The target was cytochrome c: MKRFAKASEFVFLTFLLATGWAGLSASSAQAKEPASTVFDAKCAMCHAKDGSGNTPMGKNMKVPDFRSKAVQSKSNADLATIIEKGKGMMPQYGSQFSKEEINDMVAYIRKLGAKK

The starting design was an antibody Fv (chains numbered sequentially, with heavy and light residues prefixed H: and L: and target residues unprefixed): VH: EVQLQESGPSLVKPSQTLSLTCSVTGDSITNNFWSWIRKFPGNKLEYMGYIFFDGSIRYHPSLKSRISITRDTSKNQHYLQLSSVTTEDTATYYCANGLLEYWGEGTLVTVSA VL: DIVLTQSPATLSVTPGDSVSLSCRASQSVEEKLHWYQQKSHESPRLLIKYASELQSGIPSRFSGSGSGTDFTLSINSVETEDFGMYFCQQDKDFPFTFGGGTKLEIK

Structure prediction before any mutation:
Amino acid sequence: MKRFAKASEFVFLTFLLATGWAGLSASSAQAKEPASTVFDAKCAMCHAKDGSGNTPMGKNMKVPDFRSKAVQSKSNADLATIIEKGKGMMPQYGSQFSKEEINDMVAYIRKLGAKK
Amino acid sequence: EVQLQESGPSLVKPSQTLSLTCSVTGDSITNNFWSWIRKFPGNKLEYMGYIFFDGSIRYHPSLKSRISITRDTSKNQHYLQLSSVTTEDTATYYCANGLLEYWGEGTLVTVSA
Amino acid sequence: DIVLTQSPATLSVTPGDSVSLSCRASQSVEEKLHWYQQKSHESPRLLIKYASELQSGIPSRFSGSGSGTDFTLSINSVETEDFGMYFCQQDKDFPFTFGGGTKLEIK
Repeated sequence: MKRFAKASEFVFLTFLLATGWAGLSASSAQAKEPASTVFDAKCAMCHAKDGSGNTPMGKNMKVPDFRSKAVQSKSNADLATIIEKGKGMMPQYGSQFSKEEINDMVAYIRKLGAKK
Repeated sequence: EVQLQESGPSLVKPSQTLSLTCSVTGDSITNNFWSWIRKFPGNKLEYMGYIFFDGSIRYHPSLKSRISITRDTSKNQHYLQLSSVTTEDTATYYCANGLLEYWGEGTLVTVSA
Repeated sequence: DIVLTQSPATLSVTPGDSVSLSCRASQSVEEKLHWYQQKSHESPRLLIKYASELQSGIPSRFSGSGSGTDFTLSINSVETEDFGMYFCQQDKDFPFTFGGGTKLEIK
């Protein structure tokens, strides 16, 4: 009878689904948005999309240009602390972002500072 | 041309929640961040807290357990709630933008039995 | 918390006098010190931002100076409309704080 041939096909398909679980687990690790998207949503009103601080609010608050040597000479730890704890009018982001997300934002600030 | 106006009750009983509305005209509230300030009898001013562009809040540490600042961008309004009030909360309450450039007219709130 | 101490508490002057109001911070606020005027039954009005920047629409007889911990608001030739309360305010560190005020009154 033909039941055993169909059973082996189901077992083969079950094995393929098991390997697909490893791939699904990897894709489900999308816990963060790109740093550029987060920056544009949360930071650019004051810092500008290019990190220059050339917005009406950024000028009023006197935010530093991220491209300046004063900002780029700070250590990664110092920049991460500013993002985590806030500074002046800038809110603290330590409860909103993981340390990894803060470090990704620091890397993005470095990228903005490398542009002319 | 940006104008702010506080509204809400002028008398609140102890243990109740003080609720105030700040209505903004002349610009969208999305173009700024917004704060509440109060002035006690005797001319003492206190910065109570703010709501930032992304909805992040920051509250004066002495008020953190009792204060809520929120906004409704579709109504162009932001709000103050202060729970469990006592007579020590009697003050004139002002709304302002975050840089304190534009102030409302202020509203006296008396907390009395 | 950064404490701002204003002196004198009251300053009695005749219109036409020039005056200086003091604000001292308990620790450096850099230039993040701002000055407000409040007349009776009015809301505060921003006069000077960042220690020395005159706000748009404020008469040029008002000026500010200082940095760090010691700040001065100067009024050159006081006018009758200038009488009222004057407050300094810092936004260097949260919580942001105000001074206790100086009352400018007619002699």

All structures and effects on binding described here were computed, not measured.

## Trial 1: L:Y50E

The L:Y50E variant was predicted to lose affinity, so the starting design remained the current lead. In CDR-L2, L:Tyr50 had lain against Asn60 and Lys62 and hydrogen-bonded to the Asn60 backbone. Glutamate kept only the Lys62 packing. Although L:Lys49 gained a hydrogen bond to Asn60, neither this nor a negative charge near Lys62 appeared to make up for the tyrosine.

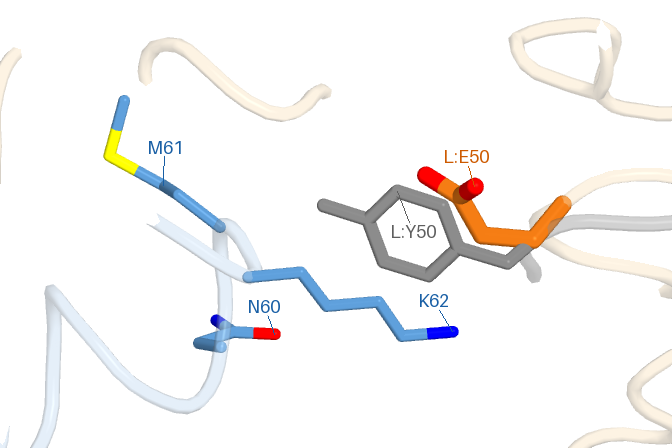
L:Y50E is shown with Asn60, Met61 and Lys62, with the old side chain gray, the new one orange and target residues blue. The close-ups each come from a single predicted structure, whose polar contacts are dashed; the text counts only contacts that most of the models share.

## Trial 2: L:K32R

L:K32R was expected to leave binding about as it was, and was not kept. L:Lys32 in CDR-L1 had only grazed Met61, whereas arginine formed a hydrogen bond to its backbone. The cost of desolvating and ordering a flexible side chain may have offset that bond.

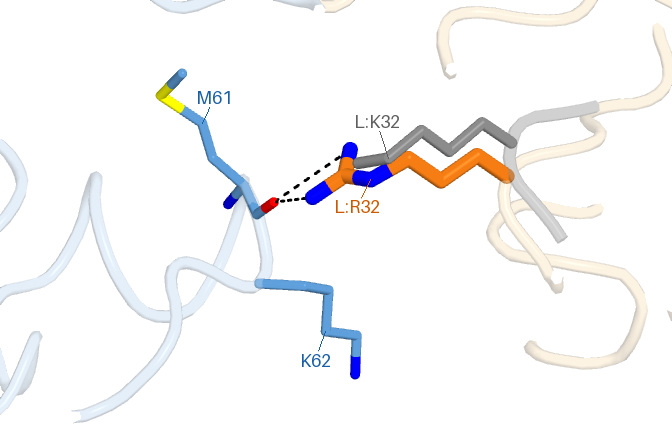
L:K32R is shown with Met61 and Lys62.

## Trial 3: L:Y50T

When L:Y50T was introduced into the current lead, predicted binding declined, and the mutation was dropped. Like glutamate, threonine retained contact with Lys62 but lost both the packing and the hydrogen bond at Asn60. The shared loss suggested that tyrosine's reach to Asn60 mattered.

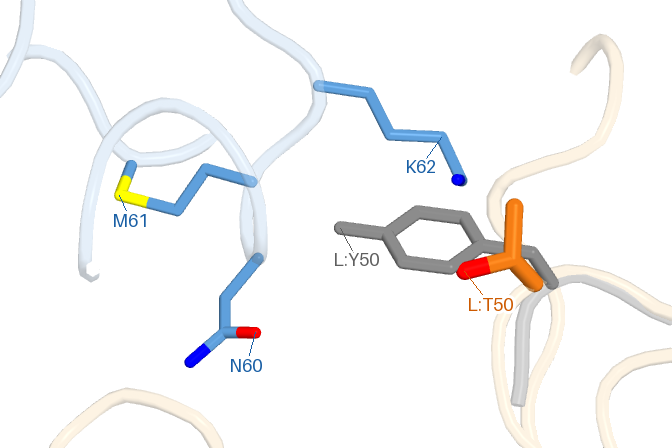
L:Y50T is shown with Asn60, Met61 and Lys62.

## Trial 4: H:N32Q

The H:N32Q variant lost predicted affinity and was set aside. H:Asn32 in CDR-H1 had scarcely reached the helical residue Met57. The longer glutamine packed against it, but H:Phe53 lost its own Met57 contact. Exchanging an aromatic neighbor for a polar amide probably suited the methionine poorly.

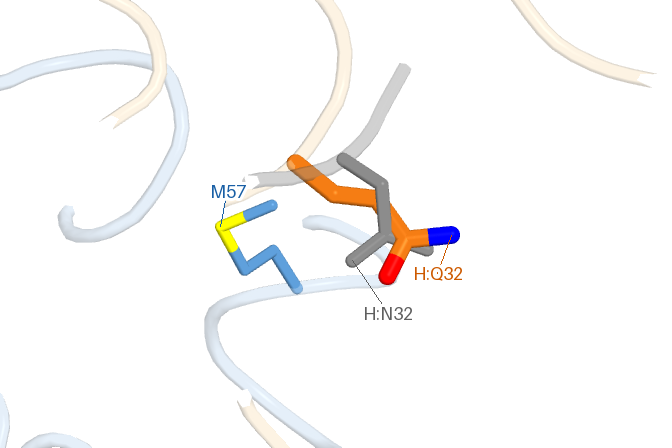
H:N32Q is shown with Met57.

## Trial 5: H:F53L

H:F53L was expected to weaken binding and was not retained. In CDR-H2, H:Phe53 had spanned three sulfur-containing helical residues, Met45, Cys46 and Met57. Leucine touched only Met45. Hydrophobicity alone was apparently insufficient without the length to bridge this patch.

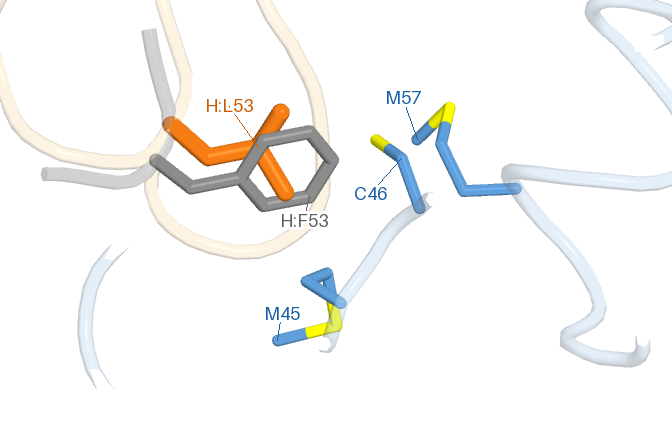
H:F53L is shown with Met45, Cys46 and Met57.

## Trial 6: L:F96Y

With L:F96Y in the current lead, modelled binding declined sharply, and the mutation was rejected. L:Phe96 in CDR-L3 had rested against the loop residues Gly88 and Met89. Tyrosine preserved that packing and added hydrogen bonds to both backbones, so the contacts did not explain the loss. The site may have been too crowded to take a hydroxyl without strain.

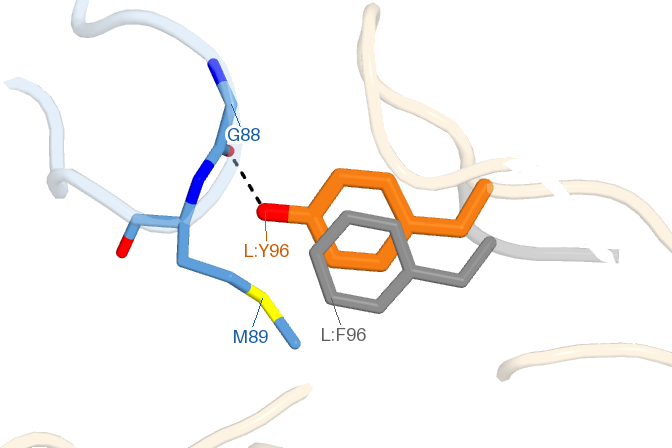
L:F96Y is shown with Gly88 and Met89.

## Trial 7: H:F33Y

The H:F33Y variant was computed to lose affinity and was discarded. Tyrosine kept this CDR-H1 position's contacts with Met61 and Met89 and added Met57. However, two hydrogen bonds to the target backbone disappeared, from H:Tyr50 to Met89 and from H:Arg58 to Gly88. Their loss probably outweighed the extra packing.

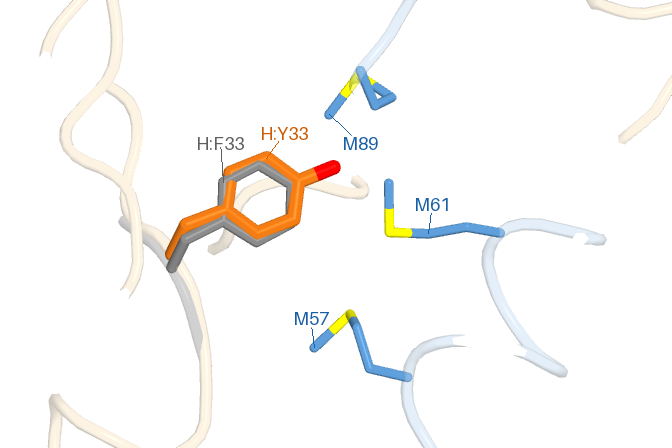
H:F33Y is shown with Met57, Met61 and Met89.

## Trial 8: H:F53L/L:Y50A

H:F53L/L:Y50A was expected to weaken binding greatly, and the current lead stood. The complex could not be modelled reliably, so the new contacts were unknown. Shortening both rings plausibly loosened the hold on the Met45 patch and on Asn60 together, although the alanine's share was not isolated.

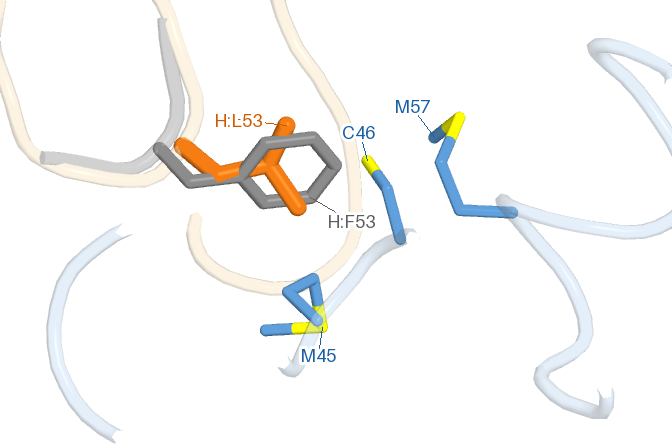
H:F53L is shown with Met45, Cys46 and Met57.

## Trial 9: L:F94W

When L:F94W was introduced, predicted binding improved, and the variant became the current lead. Neither ring made a stable target contact at this CDR-L3 position, but H:Arg58 gained packing against Pro91. The benefit therefore seemed indirect, perhaps because the larger indole helped position neighboring side chains.

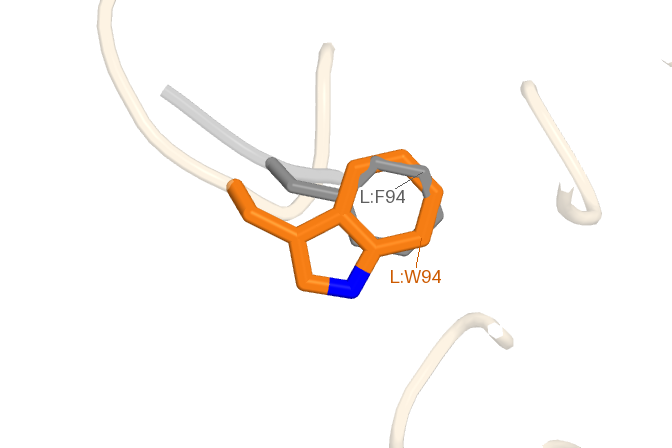
L:F94W is shown with no target residue near enough to draw.

## Trial 10: L:D91N/L:D93E

The L:D91N/L:D93E variant kept about the same predicted affinity and was not adopted. In CDR-L3, L:Asn91 packed against Met89 as aspartate had, while L:Glu93, like L:Asp93, made no lasting target contact. Packing against Met89 evidently did not require the negative charge of L:Asp91.

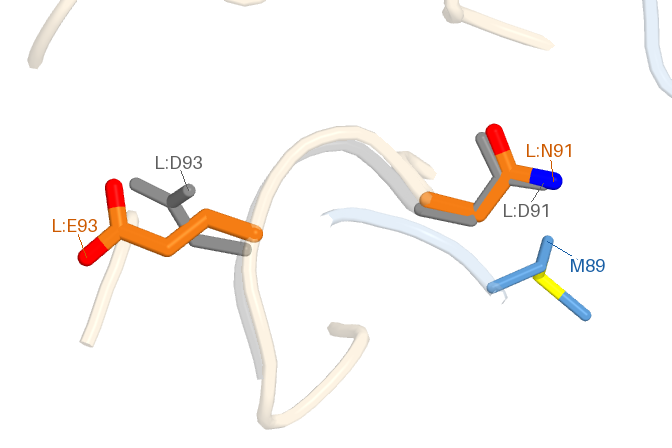
L:D91N/L:D93E is shown with Met89.

## Trial 11: H:S56T/L:D91N

H:S56T/L:D91N was expected to improve binding, and both mutations joined the current lead. In CDR-H2, H:Thr56 preserved serine's Pro91 packing and Gln96 hydrogen bond and also reached Tyr93. L:Asn91 still touched Met89, while H:Arg58 lost a hydrogen bond to the Lys85 backbone. Threonine adds a methyl group without sacrificing the hydroxyl, a plausible source of the gain, but neither mutation was tested alone.

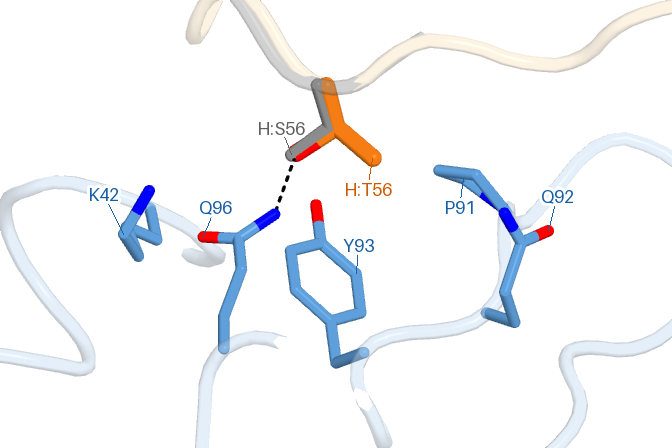
H:S56T is shown with Lys42, Pro91, Gln92, Tyr93 and Gln96.

## Trial 12: L:F96A

When L:F96A was made in the current lead, computed binding improved, and the mutation was carried forward. Alanine gave up the ring's contacts with Gly88 and Met89, but framework residue H:Tyr47, H:Tyr50 and L:Trp94 all gained packing against Met89. Meanwhile, H:Leu99 lost its Met89 contact and H:Asp54 lost a hydrogen bond to Tyr93.

Removing the ring apparently let Met89 settle among other aromatics, which suit its polarizable thioether. Crowding would also fit the earlier penalty for tyrosine here, although that trial preceded the arrival of L:Trp94.

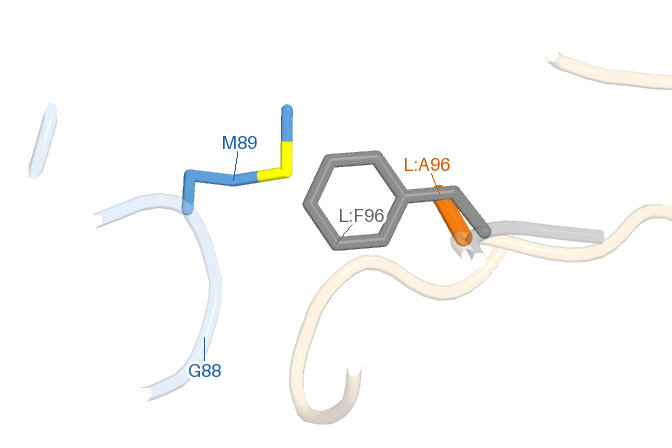
L:F96A is shown with Gly88 and Met89.

## Trial 13: H:I57V

The H:I57V variant was predicted to keep its affinity, and the current lead was unchanged. Both residues hydrogen-bonded to Gln92 through the CDR-H2 backbone, so shortening the side chain presumably mattered little.

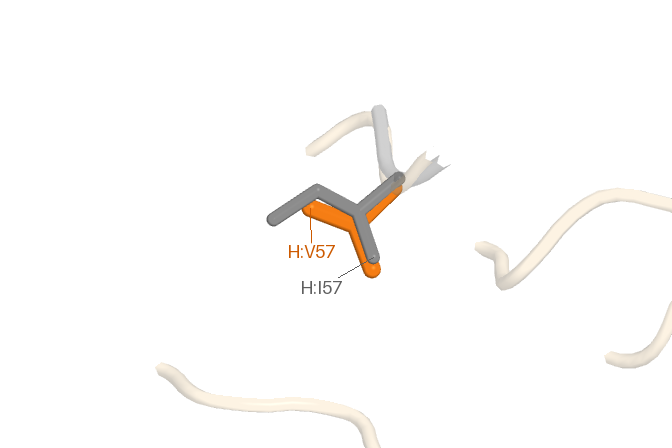
H:I57V is shown with no target residue near enough to draw.

## Trial 14: H:F53M

H:F53M was expected to leave binding much the same and was not kept. Methionine lost Cys46 but, unlike leucine, still bridged Met45 and Met57, supporting the inference that reach mattered here. H:Asp54 also gained packing and a hydrogen bond with Tyr93, which may have provided some compensation.

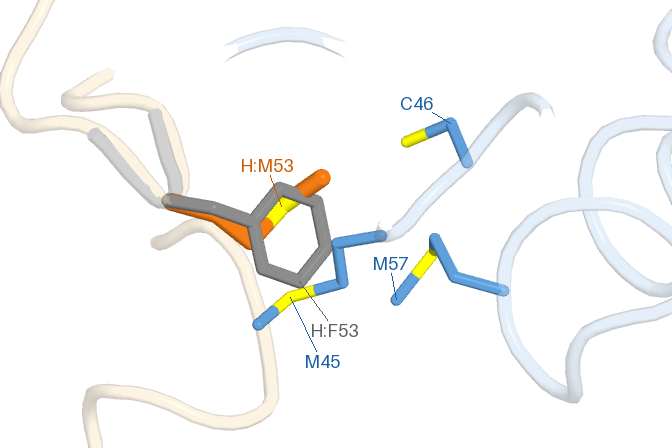
H:F53M is shown with Met45, Cys46 and Met57.

## Trial 15: L:N91I

When L:N91I was introduced, predicted binding held steady, so the current lead retained asparagine. Isoleucine maintained the Met89 packing, and hydrogen bonds appeared from L:Lys49 to Asn60 and from L:Tyr50 to the Met61 backbone, without evident benefit. The position seemed to tolerate polar and nonpolar side chains of similar size.

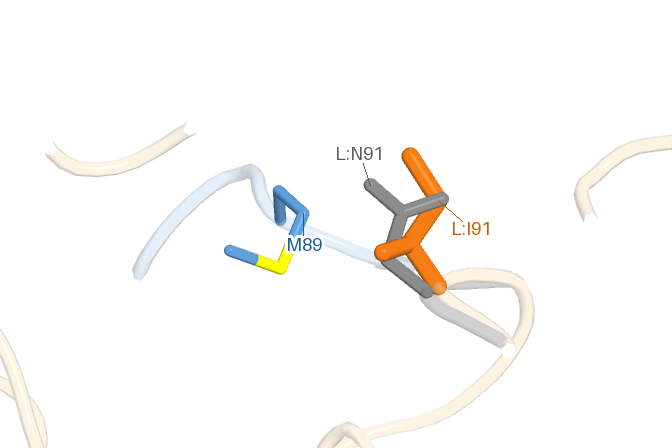
L:N91I is shown with Met89.

## Trial 16: H:E101Q

The H:E101Q variant retained its modelled affinity and was not adopted. Glutamate and glutamine each hydrogen-bonded to Asn60 from CDR-H3. This neutral partner apparently had no need of a charge opposite it.

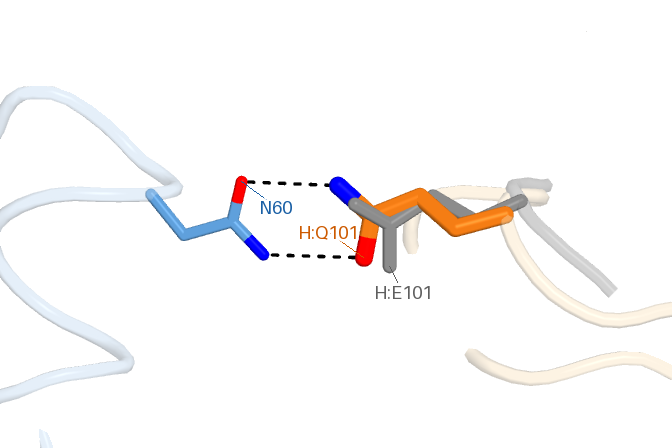
H:E101Q is shown with Asn60.

## Trial 17: H:Y50L/H:D54Y

H:Y50L/H:D54Y was expected to weaken binding severely and was rejected. In CDR-H2, H:Tyr50 had packed against Met89 and Pro91 and hydrogen-bonded to the Met89 backbone, whereas leucine merely brushed Met89. H:Tyr54 kept the Lys42 packing and gained packing and a backbone hydrogen bond at Ala41, but forfeited aspartate's salt bridge to Lys42.

Elsewhere, H:Phe33 gained contact with Met57, H:Arg58 regained its Lys85 backbone bond, and H:Thr56 lost Tyr93. The missing H:Tyr50 contacts and salt bridge were both plausible causes, but their effects could not be separated.

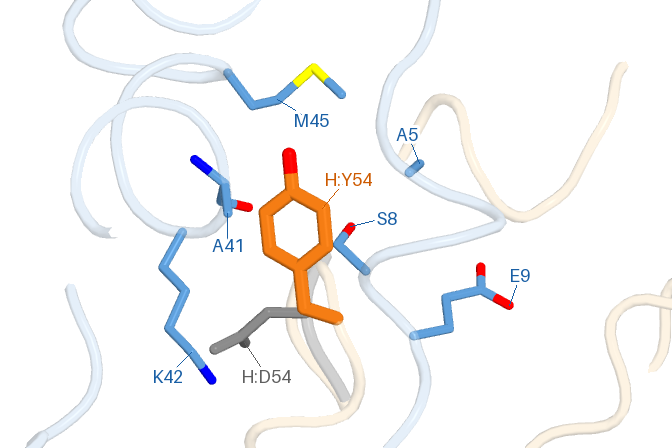
H:D54Y is shown with target residues including Ala41, Lys42 and Met45, with the old binder superimposed on the new pose.

## Trial 18: H:F53Y/H:L99I

When H:F53Y/H:L99I was introduced, predicted binding declined, and neither mutation was kept. H:Tyr53 hydrogen-bonded to the backbones of Lys42, Cys43 and Met45 and packed against Lys42 and Met45, but left Cys46 and Met57. In CDR-H3, H:Ile99 preserved leucine's contacts with Asn60 and Met61.

H:Asn32 and H:Phe33 picked up Met57, and L:Tyr50 bonded to the Met61 backbone, apparently without compensating fully. Losing the bridge from Met45 to Met57 fitted the earlier results, although a cost from isoleucine could not be excluded.

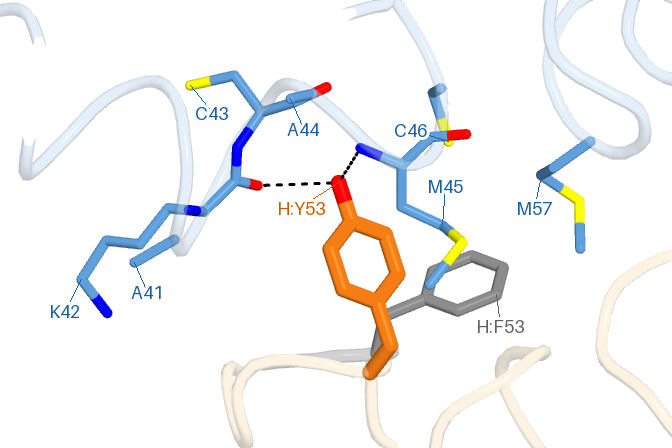
H:F53Y is shown with target residues including Lys42, Cys43, Met45, Cys46 and Met57.

## The final design

The best design came from trial 12 and carried H:S56T/L:D91N/L:F94W/L:F96A. It was predicted to bind far better than the starting design, and its interface was modelled with confidence.

Its sequence was: VH: EVQLQESGPSLVKPSQTLSLTCSVTGDSITNNFWSWIRKFPGNKLEYMGYIFFDGTIRYHPSLKSRISITRDTSKNQHYLQLSSVTTEDTATYYCANGLLEYWGEGTLVTVSA VL: DIVLTQSPATLSVTPGDSVSLSCRASQSVEEKLHWYQQKSHESPRLLIKYASELQSGIPSRFSGSGSGTDFTLSINSVETEDFGMYFCQQNKDWPATFGGGTKLEIK

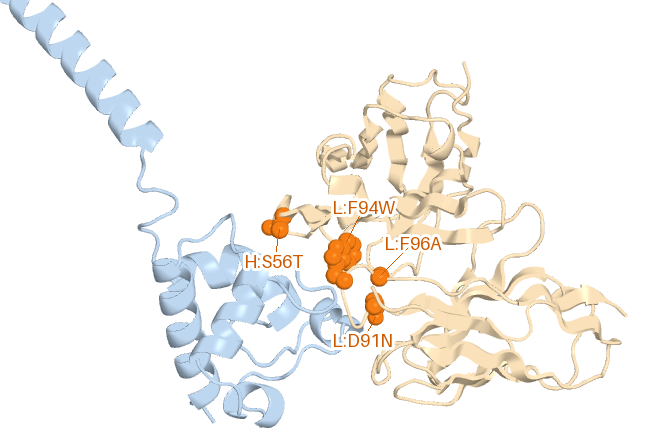
The final complex is shown with the target pale blue, the binder pale orange and side chains that differ from the start as orange spheres.

The predictions favored an aromatic enclosure for Met89, built from H:Phe33, H:Tyr47, H:Tyr50 and L:Trp94, with a small L:Ala96 apparently leaving room. Along the same target loop, they favored side chains combining packing with hydrogen bonding: H:Tyr50, H:Thr56 and H:Arg58 all lay against Pro91 while bonding to the nearby backbone or to Gln92 and Gln96.

On the helices, the preferred designs bridged Met45 and Met57 with a long hydrophobic residue, H:Phe53 or H:Met53, covered Asn60 and Met61 with H:Leu99, and reached the Asn60 backbone with L:Tyr50. They also retained salt bridges from H:Asp54 to Lys42 and from L:Glu53 to Lys62, though neither was tested in isolation. L:Lys32, L:Asn91, H:Ile57 and H:Glu101 tolerated the replacements tried.

The predictions argued against shortening L:Tyr50, pulling H:Phe53 off Met57, replacing H:Tyr50 and H:Asp54 together, or adding hydroxyls to H:Phe33 or L:Phe96. Extra hydrogen bonds often brought no predicted benefit, whereas every improvement came with new packing on the loop from Met89 to Tyr93.